# Tuning a nanobody against a Tlp homolog

The target is a protein Tlp homolog from Eubacteriales, possibly just one domain of it: MDINMKQTKNPDNRVAEEERVKTKINKTMHNAEVANEILEKTNDDLLKKRLIEKNSRRQDAVRKMKEEIDEDKT

The starting binder is a 117-residue nanobody (VHH): QVQLQESGGGLVQPGGSLRLSCAASGSLEDFDIVGWYRQAPGKQREPVAISKDFESPDYAEPVKGRFTISRDNAQNKVYLQMNSLKPEDTAVYYCWLGNVFAGISSWGQGTQVTVSS

Co-folded model of the target and the binder:
């Protein structure tokens, strides 16, 4: 049995954290899809601006989360 | 505007296989949805395979188990592997990319797939 002696916690914590990040990415993408559906149907310019800005922040967050997953695999 | 060009179509016998490629003029990493649609003569364009990050691809019922979508971000290409082809798969196949955050998308120009004996 090859136990990684440098790990101070259960190895499942790393796998569980990666799955949590992937789930958050998928939720963020889903929320952006919902915002786009609202954008297509609304005539409220202030709401449109807020949804566009929110989606821009969602995109940045997803890019950072993807980078964290890739770094952990090296 | 990213430009898309499909290739790999052609004439194939029933039961055969084809691999479609879609080359993008820019980075695929700017797009979080990739997909393939098809349009048979006299029919509306319909989705065939849609892939979003970190989700299993979604396939139209007639192609489940026979078609596989994939992407290669390093080469800026999207693929559709089509196995066990049937005459009803005859159509023009279009590549499609979407950025769900910016609400933008781009269509390819299409490649003809003909399945006939």

The site lies on the target's helices, along one stretch from Lys22 to Asn36 and another from Asn55 to Asp70. Like many helical surfaces, it mixes charged, polar and hydrophobic side chains. Residues are numbered sequentially along each chain, so the nanobody's positions do not follow an antibody numbering scheme.

Every structure and binding change here is computed by a model that assesses predicted interfaces, and none is measured. Each variant is built on the best design so far, called the reference, and compared with it. The first reference is the starting nanobody, which the model cannot place on the target with confidence.

## The CDR3 and CDR2 loops

Variant F101L has lower predicted affinity than the reference. The mutation replaces an aromatic ring in the binder's CDR3 with a smaller, branched side chain that is still hydrophobic. Neither version settles into a dependable pose, so we cannot trace the drop to a particular contact. Phe101 stays.

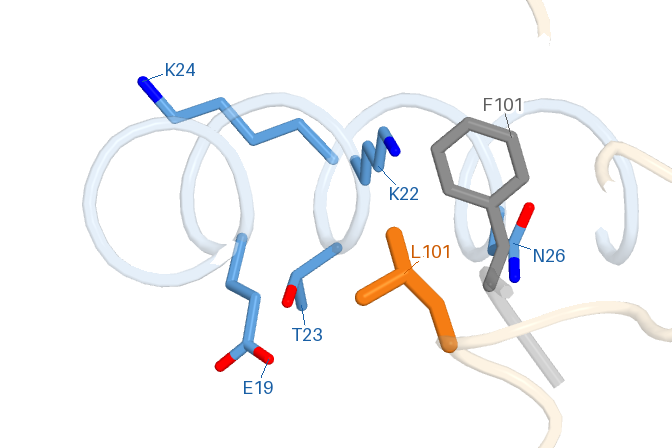
F101L near target Glu19, Lys22 and Asn26, with the old binder laid onto the new pose, the old side chain in gray, the new one in orange and target residues in blue. Throughout, dashed lines are the polar contacts of just the one model drawn; the discussion ignores those that don't recur across predictions.

If G103D were made, predicted binding would be compromised. Glycine lets a backbone take shapes that other residues resist, while aspartate narrows those options and adds a negative charge. Either change could matter in CDR3, but the complex is uncertain before and after, and the mutation is dropped.

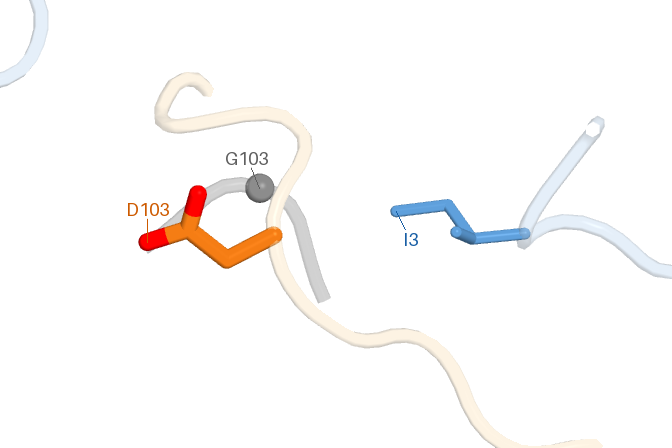
G103D near target Ile3, with the old binder laid onto the new pose.

With F101T in place, the binder is expected to bind worse. Threonine is much smaller than phenylalanine and carries a polar hydroxyl, so CDR3 gives up most of a large nonpolar surface. There is still no reliable placement to show whether that is the cause.

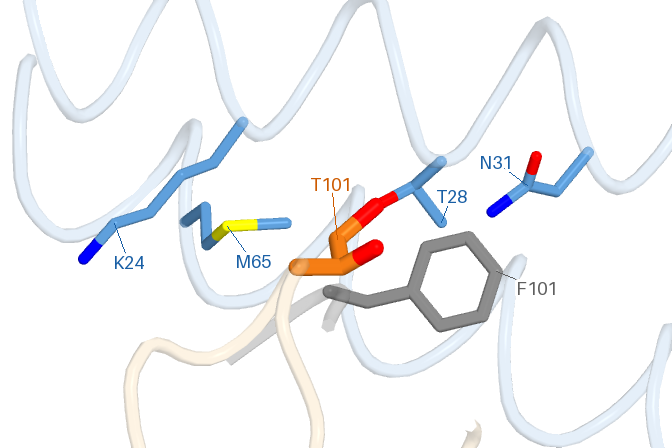
F101T near target Lys24, Thr28, Asn31 and Met65, with the old binder laid onto the new pose.

If we introduce V100L, the model gives looser binding. Leucine keeps this CDR3 position hydrophobic, but reaches farther than valine and branches farther from the backbone. The nanobody's position on the target remains unresolved, and Val100 is kept.

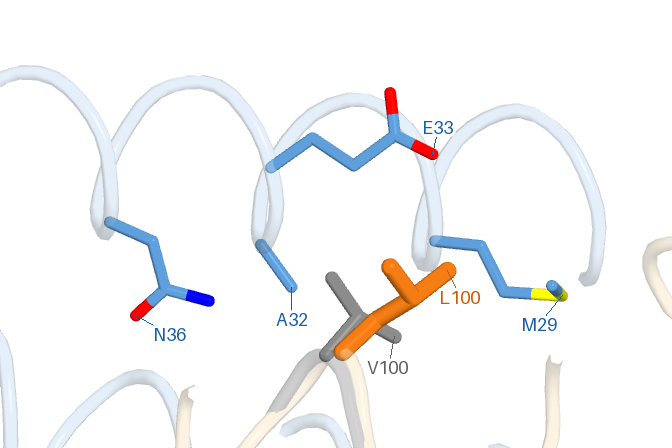
V100L with target Met29, Ala32, Glu33 and Asn36.

Variant F54L comes out below the reference in predicted affinity. This is another exchange of a flat ring for a branched chain, now in the binder's CDR2. With no trustworthy pose for either design, contacts cannot explain the result, and the phenylalanine remains.

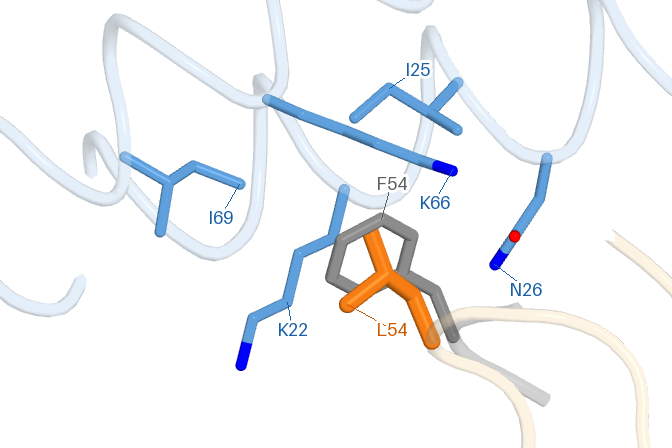
F54L with target Lys22, Ile25, Asn26, Lys66 and Ile69.

Making V100F would probably weaken binding, according to the model. Both larger hydrophobic residues tried at this CDR3 position thus fare worse than valine. That could reflect limited room, though a complex this uncertain cannot demonstrate a clash.

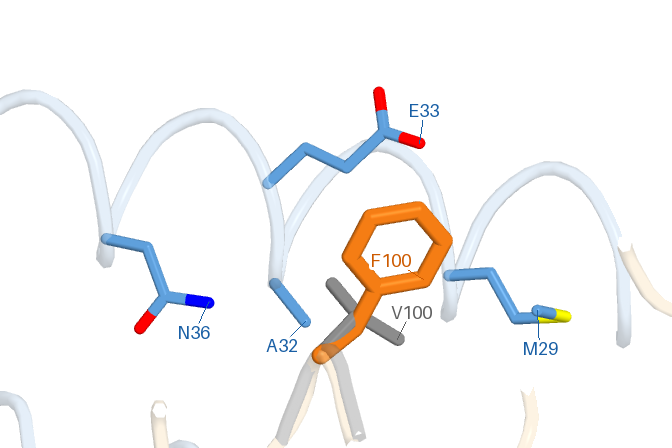
V100F with target Met29, Ala32, Glu33 and Asn36.

With N99R, the binder is predicted to hold the target less well. A short, neutral amide in CDR3 becomes a long, positively charged side chain. The target has plenty of acidic residues, but no dependable pose emerges to pair the arginine with any of them, and Asn99 stays.

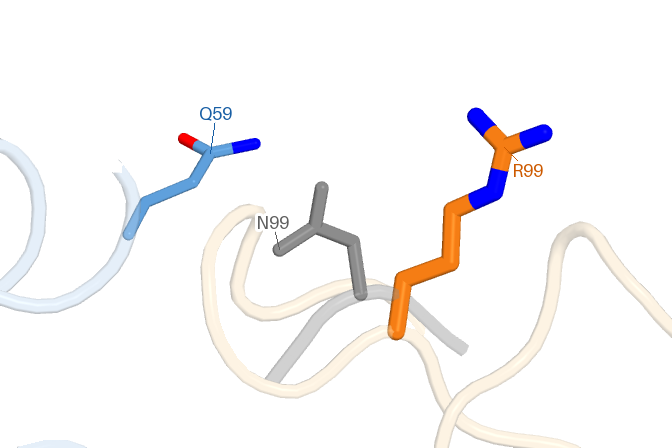
N99R with target Gln59.

Introducing F101Q gives looser predicted binding. Glutamine has reasonable length, but ends in a polar amide where phenylalanine has its ring. Leucine, threonine and glutamine have now all fallen short here, which suggests a preference for the aromatic side chain, although the pose is again unresolved. The starting sequence is still the reference.

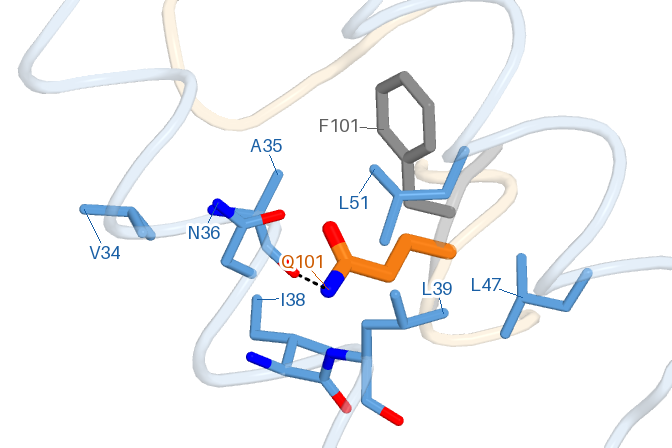
F101Q near target Val34, Ile38, Leu39 and Leu47, with the old binder laid onto the new pose.

## The start of CDR3

Variant G98R has far higher predicted affinity than the reference, and the model now places the nanobody with confidence. Where glycine offered no side chain, the binder's Arg98 lies against target Glu33 and forms a salt bridge with it.

Arginine suits an exposed glutamate on a helix: it has a long reach, and its flat, charged tip can donate hydrogen bonds to the carboxylate. That pairing plausibly fixes the position of the whole loop. Since the arginine introduced next door at 99 brought no gain, placement seems to matter more than added positive charge. G98R is carried forward as the new reference.

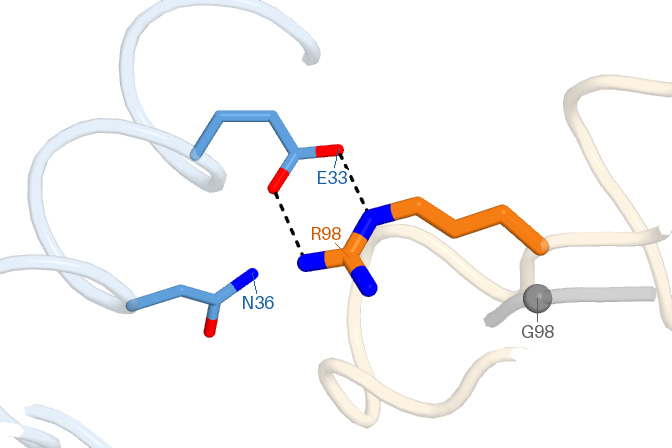
G98R with target Glu33 and Asn36.

If R98K were made, modelled binding would suffer. Lysine keeps the positive charge, yet it loses the salt bridge to target Glu33 and finds no lasting partner of its own. The backbone of binder Phe101 gains a hydrogen bond to target Asn55, which does not make up the difference. Lysine's shorter reach and more compact tip may leave it unable to engage the glutamate, so Arg98 stays.

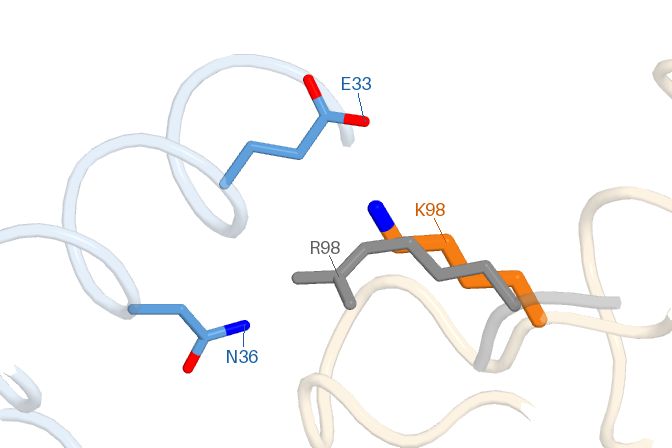
R98K with target Glu33 and Asn36.

## Contacts along the helices

With D53L in place, the binder is expected to bind about the same. In the reference, Asp53 of CDR2 forms a salt bridge with target Lys66, whereas leucine only grazes that lysine and Asn26. An exposed salt bridge can be worth little overall, because both partners are already comfortable in water. That may be the case in this design, but with nothing gained, the aspartate is retained.

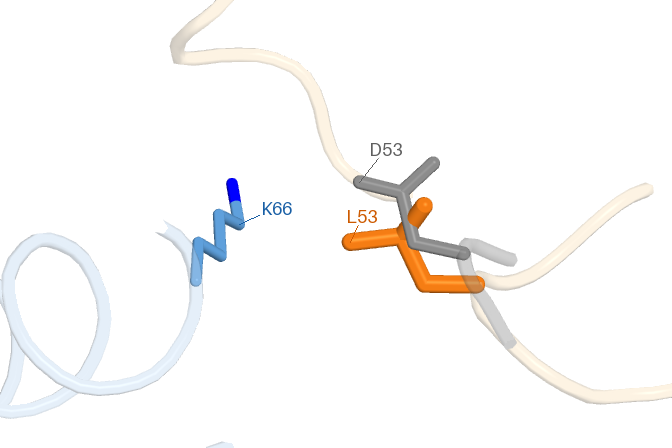
D53L with target Lys66.

If we introduce G103D into this reference, predicted binding becomes far looser. The binder's Gly103 just brushes target Asn36, and with aspartate there the model can no longer place the nanobody reliably. The loop may need glycine's flexibility or small size, and a carboxylate could also be unwelcome near target Glu40. These explanations cannot be separated, but the mutation has now hurt in both backgrounds.

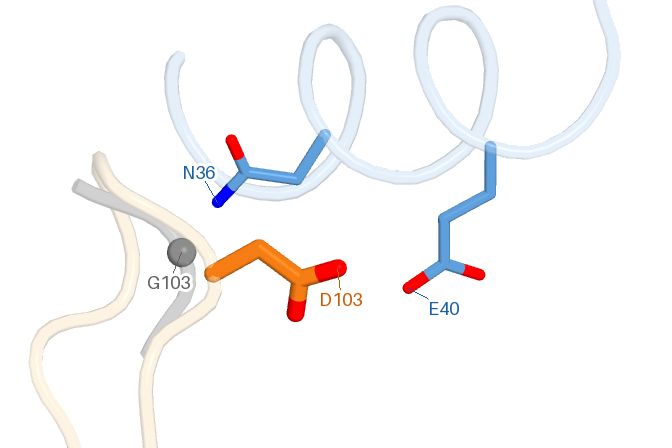
G103D with target Asn36 and Glu40, the variant laid onto the earlier design's pose.

Variant F101Q falls far below this reference in predicted affinity. The binder's Phe101 nestles among target Met29, Ala32, Arg58, Gln59 and Val62, spanning both helical stretches of the site. With glutamine, the well-defined pose disappears.

Methionine, alanine and valine offer nonpolar surface, as do the carbon stems of arginine and glutamine. A broad ring can cover such a patch, while an amide would have to shed water without a comparable return. Leucine's earlier shortfall suggests that size and shape count as well as hydrophobicity. Phe101 is kept.

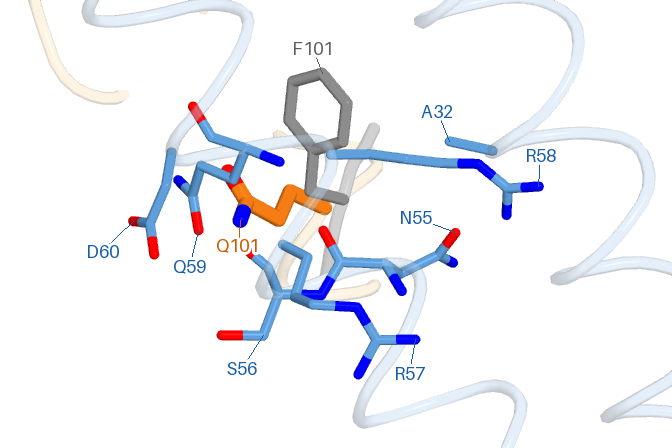
F101Q near target Ala32, Asn55, Arg58 and Gln59, the variant laid onto the earlier design's pose.

If E55F were made, predicted binding would improve. Glu55 in the binder's CDR2 rests against target Asn26 and hydrogen-bonds to it. Phenylalanine gives up that bond but stays against Asn26 and extends the contact to Lys22, whose long carbon stem is a reasonable surface for a ring.

The surrounding contacts shift too. Binder Lys52 now supplies a hydrogen bond to target Asn26, the backbone of binder Phe54 bonds to target Lys22, and Ile33 in CDR1 meets target Met29. Phe54 loses its contact with target Ile25. The gain probably reflects this resettling as well as the ring itself, and the new reference is G98R+E55F.

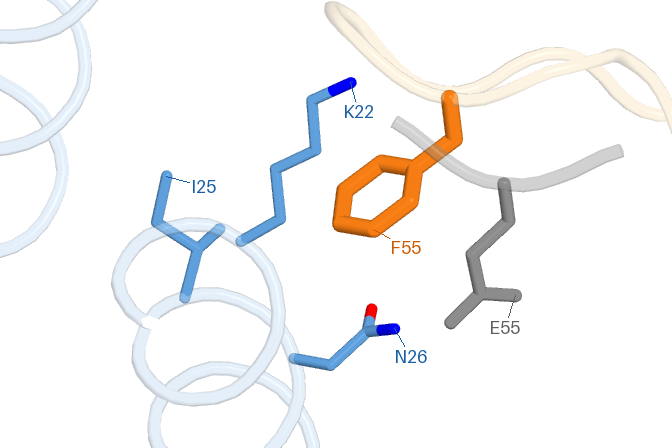
E55F with target Lys22, Ile25 and Asn26.

## In and around the interface

With I104T, the binder is predicted to bind much as before. Neither isoleucine nor threonine at this CDR3 position keeps up any contact with the target. Exchanging a hydrophobic side chain for a smaller polar one therefore seems to matter little here, and Ile104 remains.

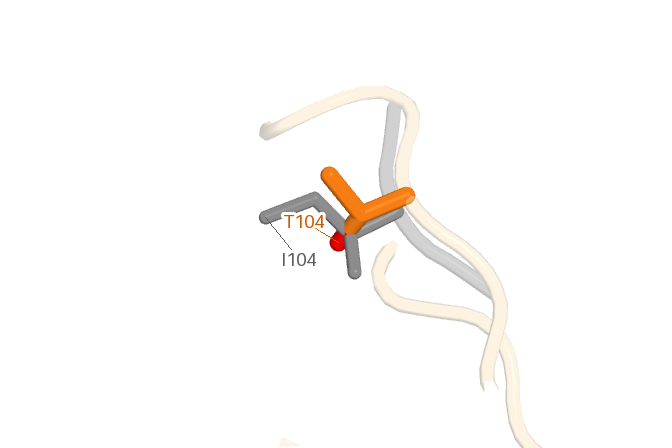
I104T, with no target residue close enough to be drawn.

Introducing D53L into the reference that carries Phe55 gives looser predicted binding. Leucine leans against target Lys66 but cannot reproduce the aspartate's salt bridge. In CDR1, binder Asp32 picks up a salt bridge to Lys66 and Asp30 forms one with target Arg63, while binder Phe54 loses touch with target Asp70.

New salt bridges, then, do not guarantee a better interface. The same mutation was neutral before E55F, so Asp53 may matter more once CDR2 has resettled, perhaps by helping to position Phe54. The aspartate stays.

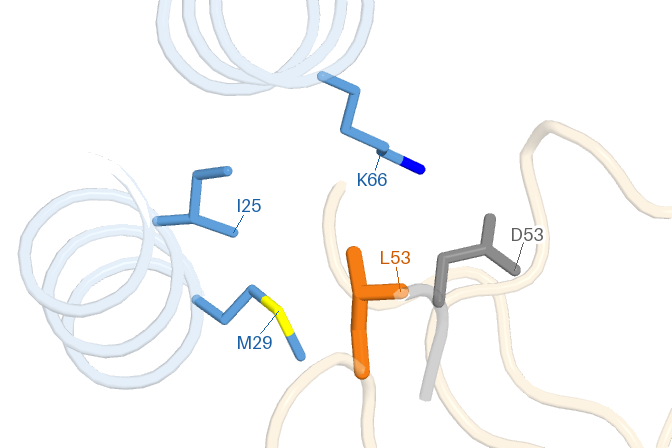
D53L with target Ile25, Met29 and Lys66.

Variant D32E is similar to the reference in predicted affinity. The binder's Asp32 makes only glancing contact with target Met29 and Lys66, and the longer glutamate settles against Met29. Meanwhile, binder Phe54 loses both its backbone hydrogen bond to target Lys22 and its contact with Asp70. The gain in CDR1 and the losses in CDR2 may roughly cancel, and the mutation is not carried forward.

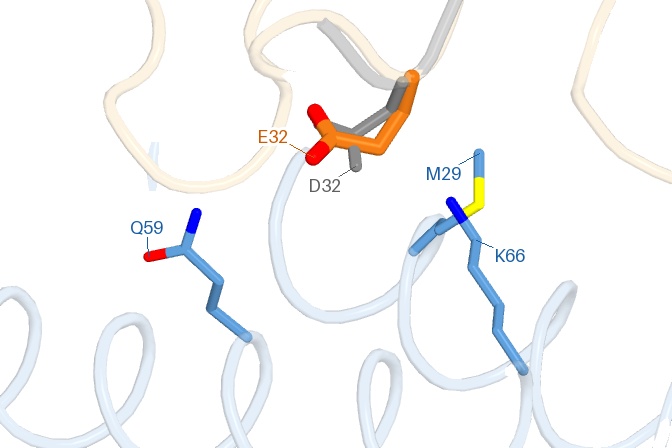
D32E with target Met29, Gln59 and Lys66.

## CDR3 opposite target Glu33

If R98G were made, restoring the original glycine, modelled binding would be severely compromised. The salt bridge to target Glu33 goes, and nothing at position 98 replaces it.

The effect reaches the other loops. Binder Ile33 leaves target Met29, and the hydrogen bonds from binder Lys52 to Asn26 and from the Phe54 backbone to Lys22 both break, although Phe54 regains target Ile25. These are the contact shifts that came with E55F, now reversed, which suggests that the CDR2 arrangement relies on the arginine holding CDR3 in place. Arg98 is retained.

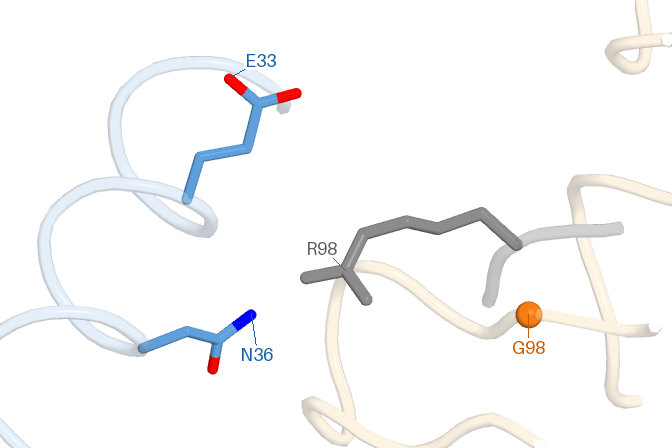
R98G with target Glu33 and Asn36.

With R98K in this reference, the binder is expected to bind worse. Lysine again makes no persistent contact with the target, and the backbone of binder Phe101 again picks up a hydrogen bond to target Asn55. Binder Ile33 also parts from target Met29, and Phe54 from target Asp70. With or without Phe55, positive charge alone appears insufficient, pointing to arginine's reach and geometry as the useful features.

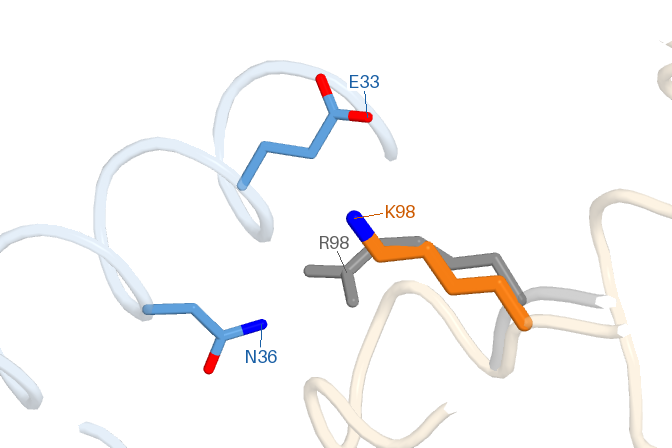
R98K with target Glu33 and Asn36.

## What this target wants from a binder

The best design is G98R+E55F, with a confidently modelled interface and far better predicted binding than the start: QVQLQESGGGLVQPGGSLRLSCAASGSLEDFDIVGWYRQAPGKQREPVAISKDFFSPDYAEPVKGRFTISRDNAQNKVYLQMNSLKPEDTAVYYCWLRNVFAGISSWGQGTQVTVSS

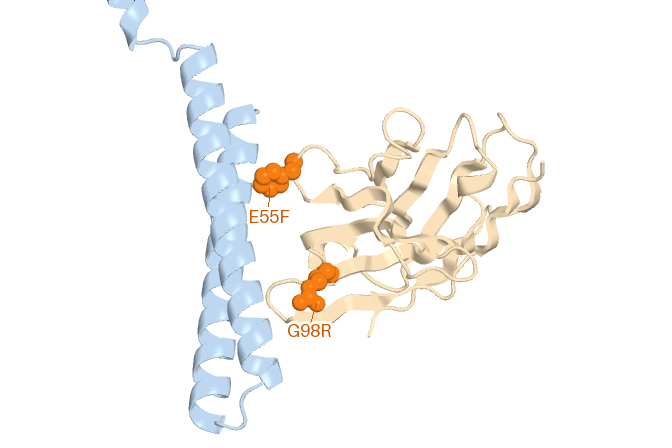
The whole final complex, with the target in pale blue, the binder in pale orange and the side chains that differ from the start as orange spheres.

The predictions favor a binder anchored through CDR3, with arginine at 98 pairing with target Glu33 and phenylalanine at 101 covering the patch formed by target Met29, Ala32, Arg58, Gln59 and Val62. Between them, Val100 sits against target Met29 and Glu33, and its backbone hydrogen-bonds to Asn36. Glycine is preferred to aspartate at 103.

In CDR2, they favor aromatic rings alongside well-placed polar partners. Phe55 lies against target Lys22 and Asn26, while Phe54 contacts Lys22, Lys66, Ile69 and Asp70 and bonds to Lys22 through its backbone. Binder Lys52 hydrogen-bonds to target Asn26, and Asp53 pairs with target Lys66. From CDR1, Ile33 adds hydrophobic contact with target Met29, though neither it nor Lys52 was tested by mutation. Binder positions 32 and 104 each tolerate the one substitution tried.

The clearest things to avoid, by these predictions, are glycine or lysine at 98, glutamine at 101, aspartate at 103 and, once Phe55 is present, leucine at 53. Larger residues at 100, arginine at 99, leucine at 54, and leucine or threonine at 101 are also disfavored, but that evidence comes only from designs whose placement on the target is uncertain.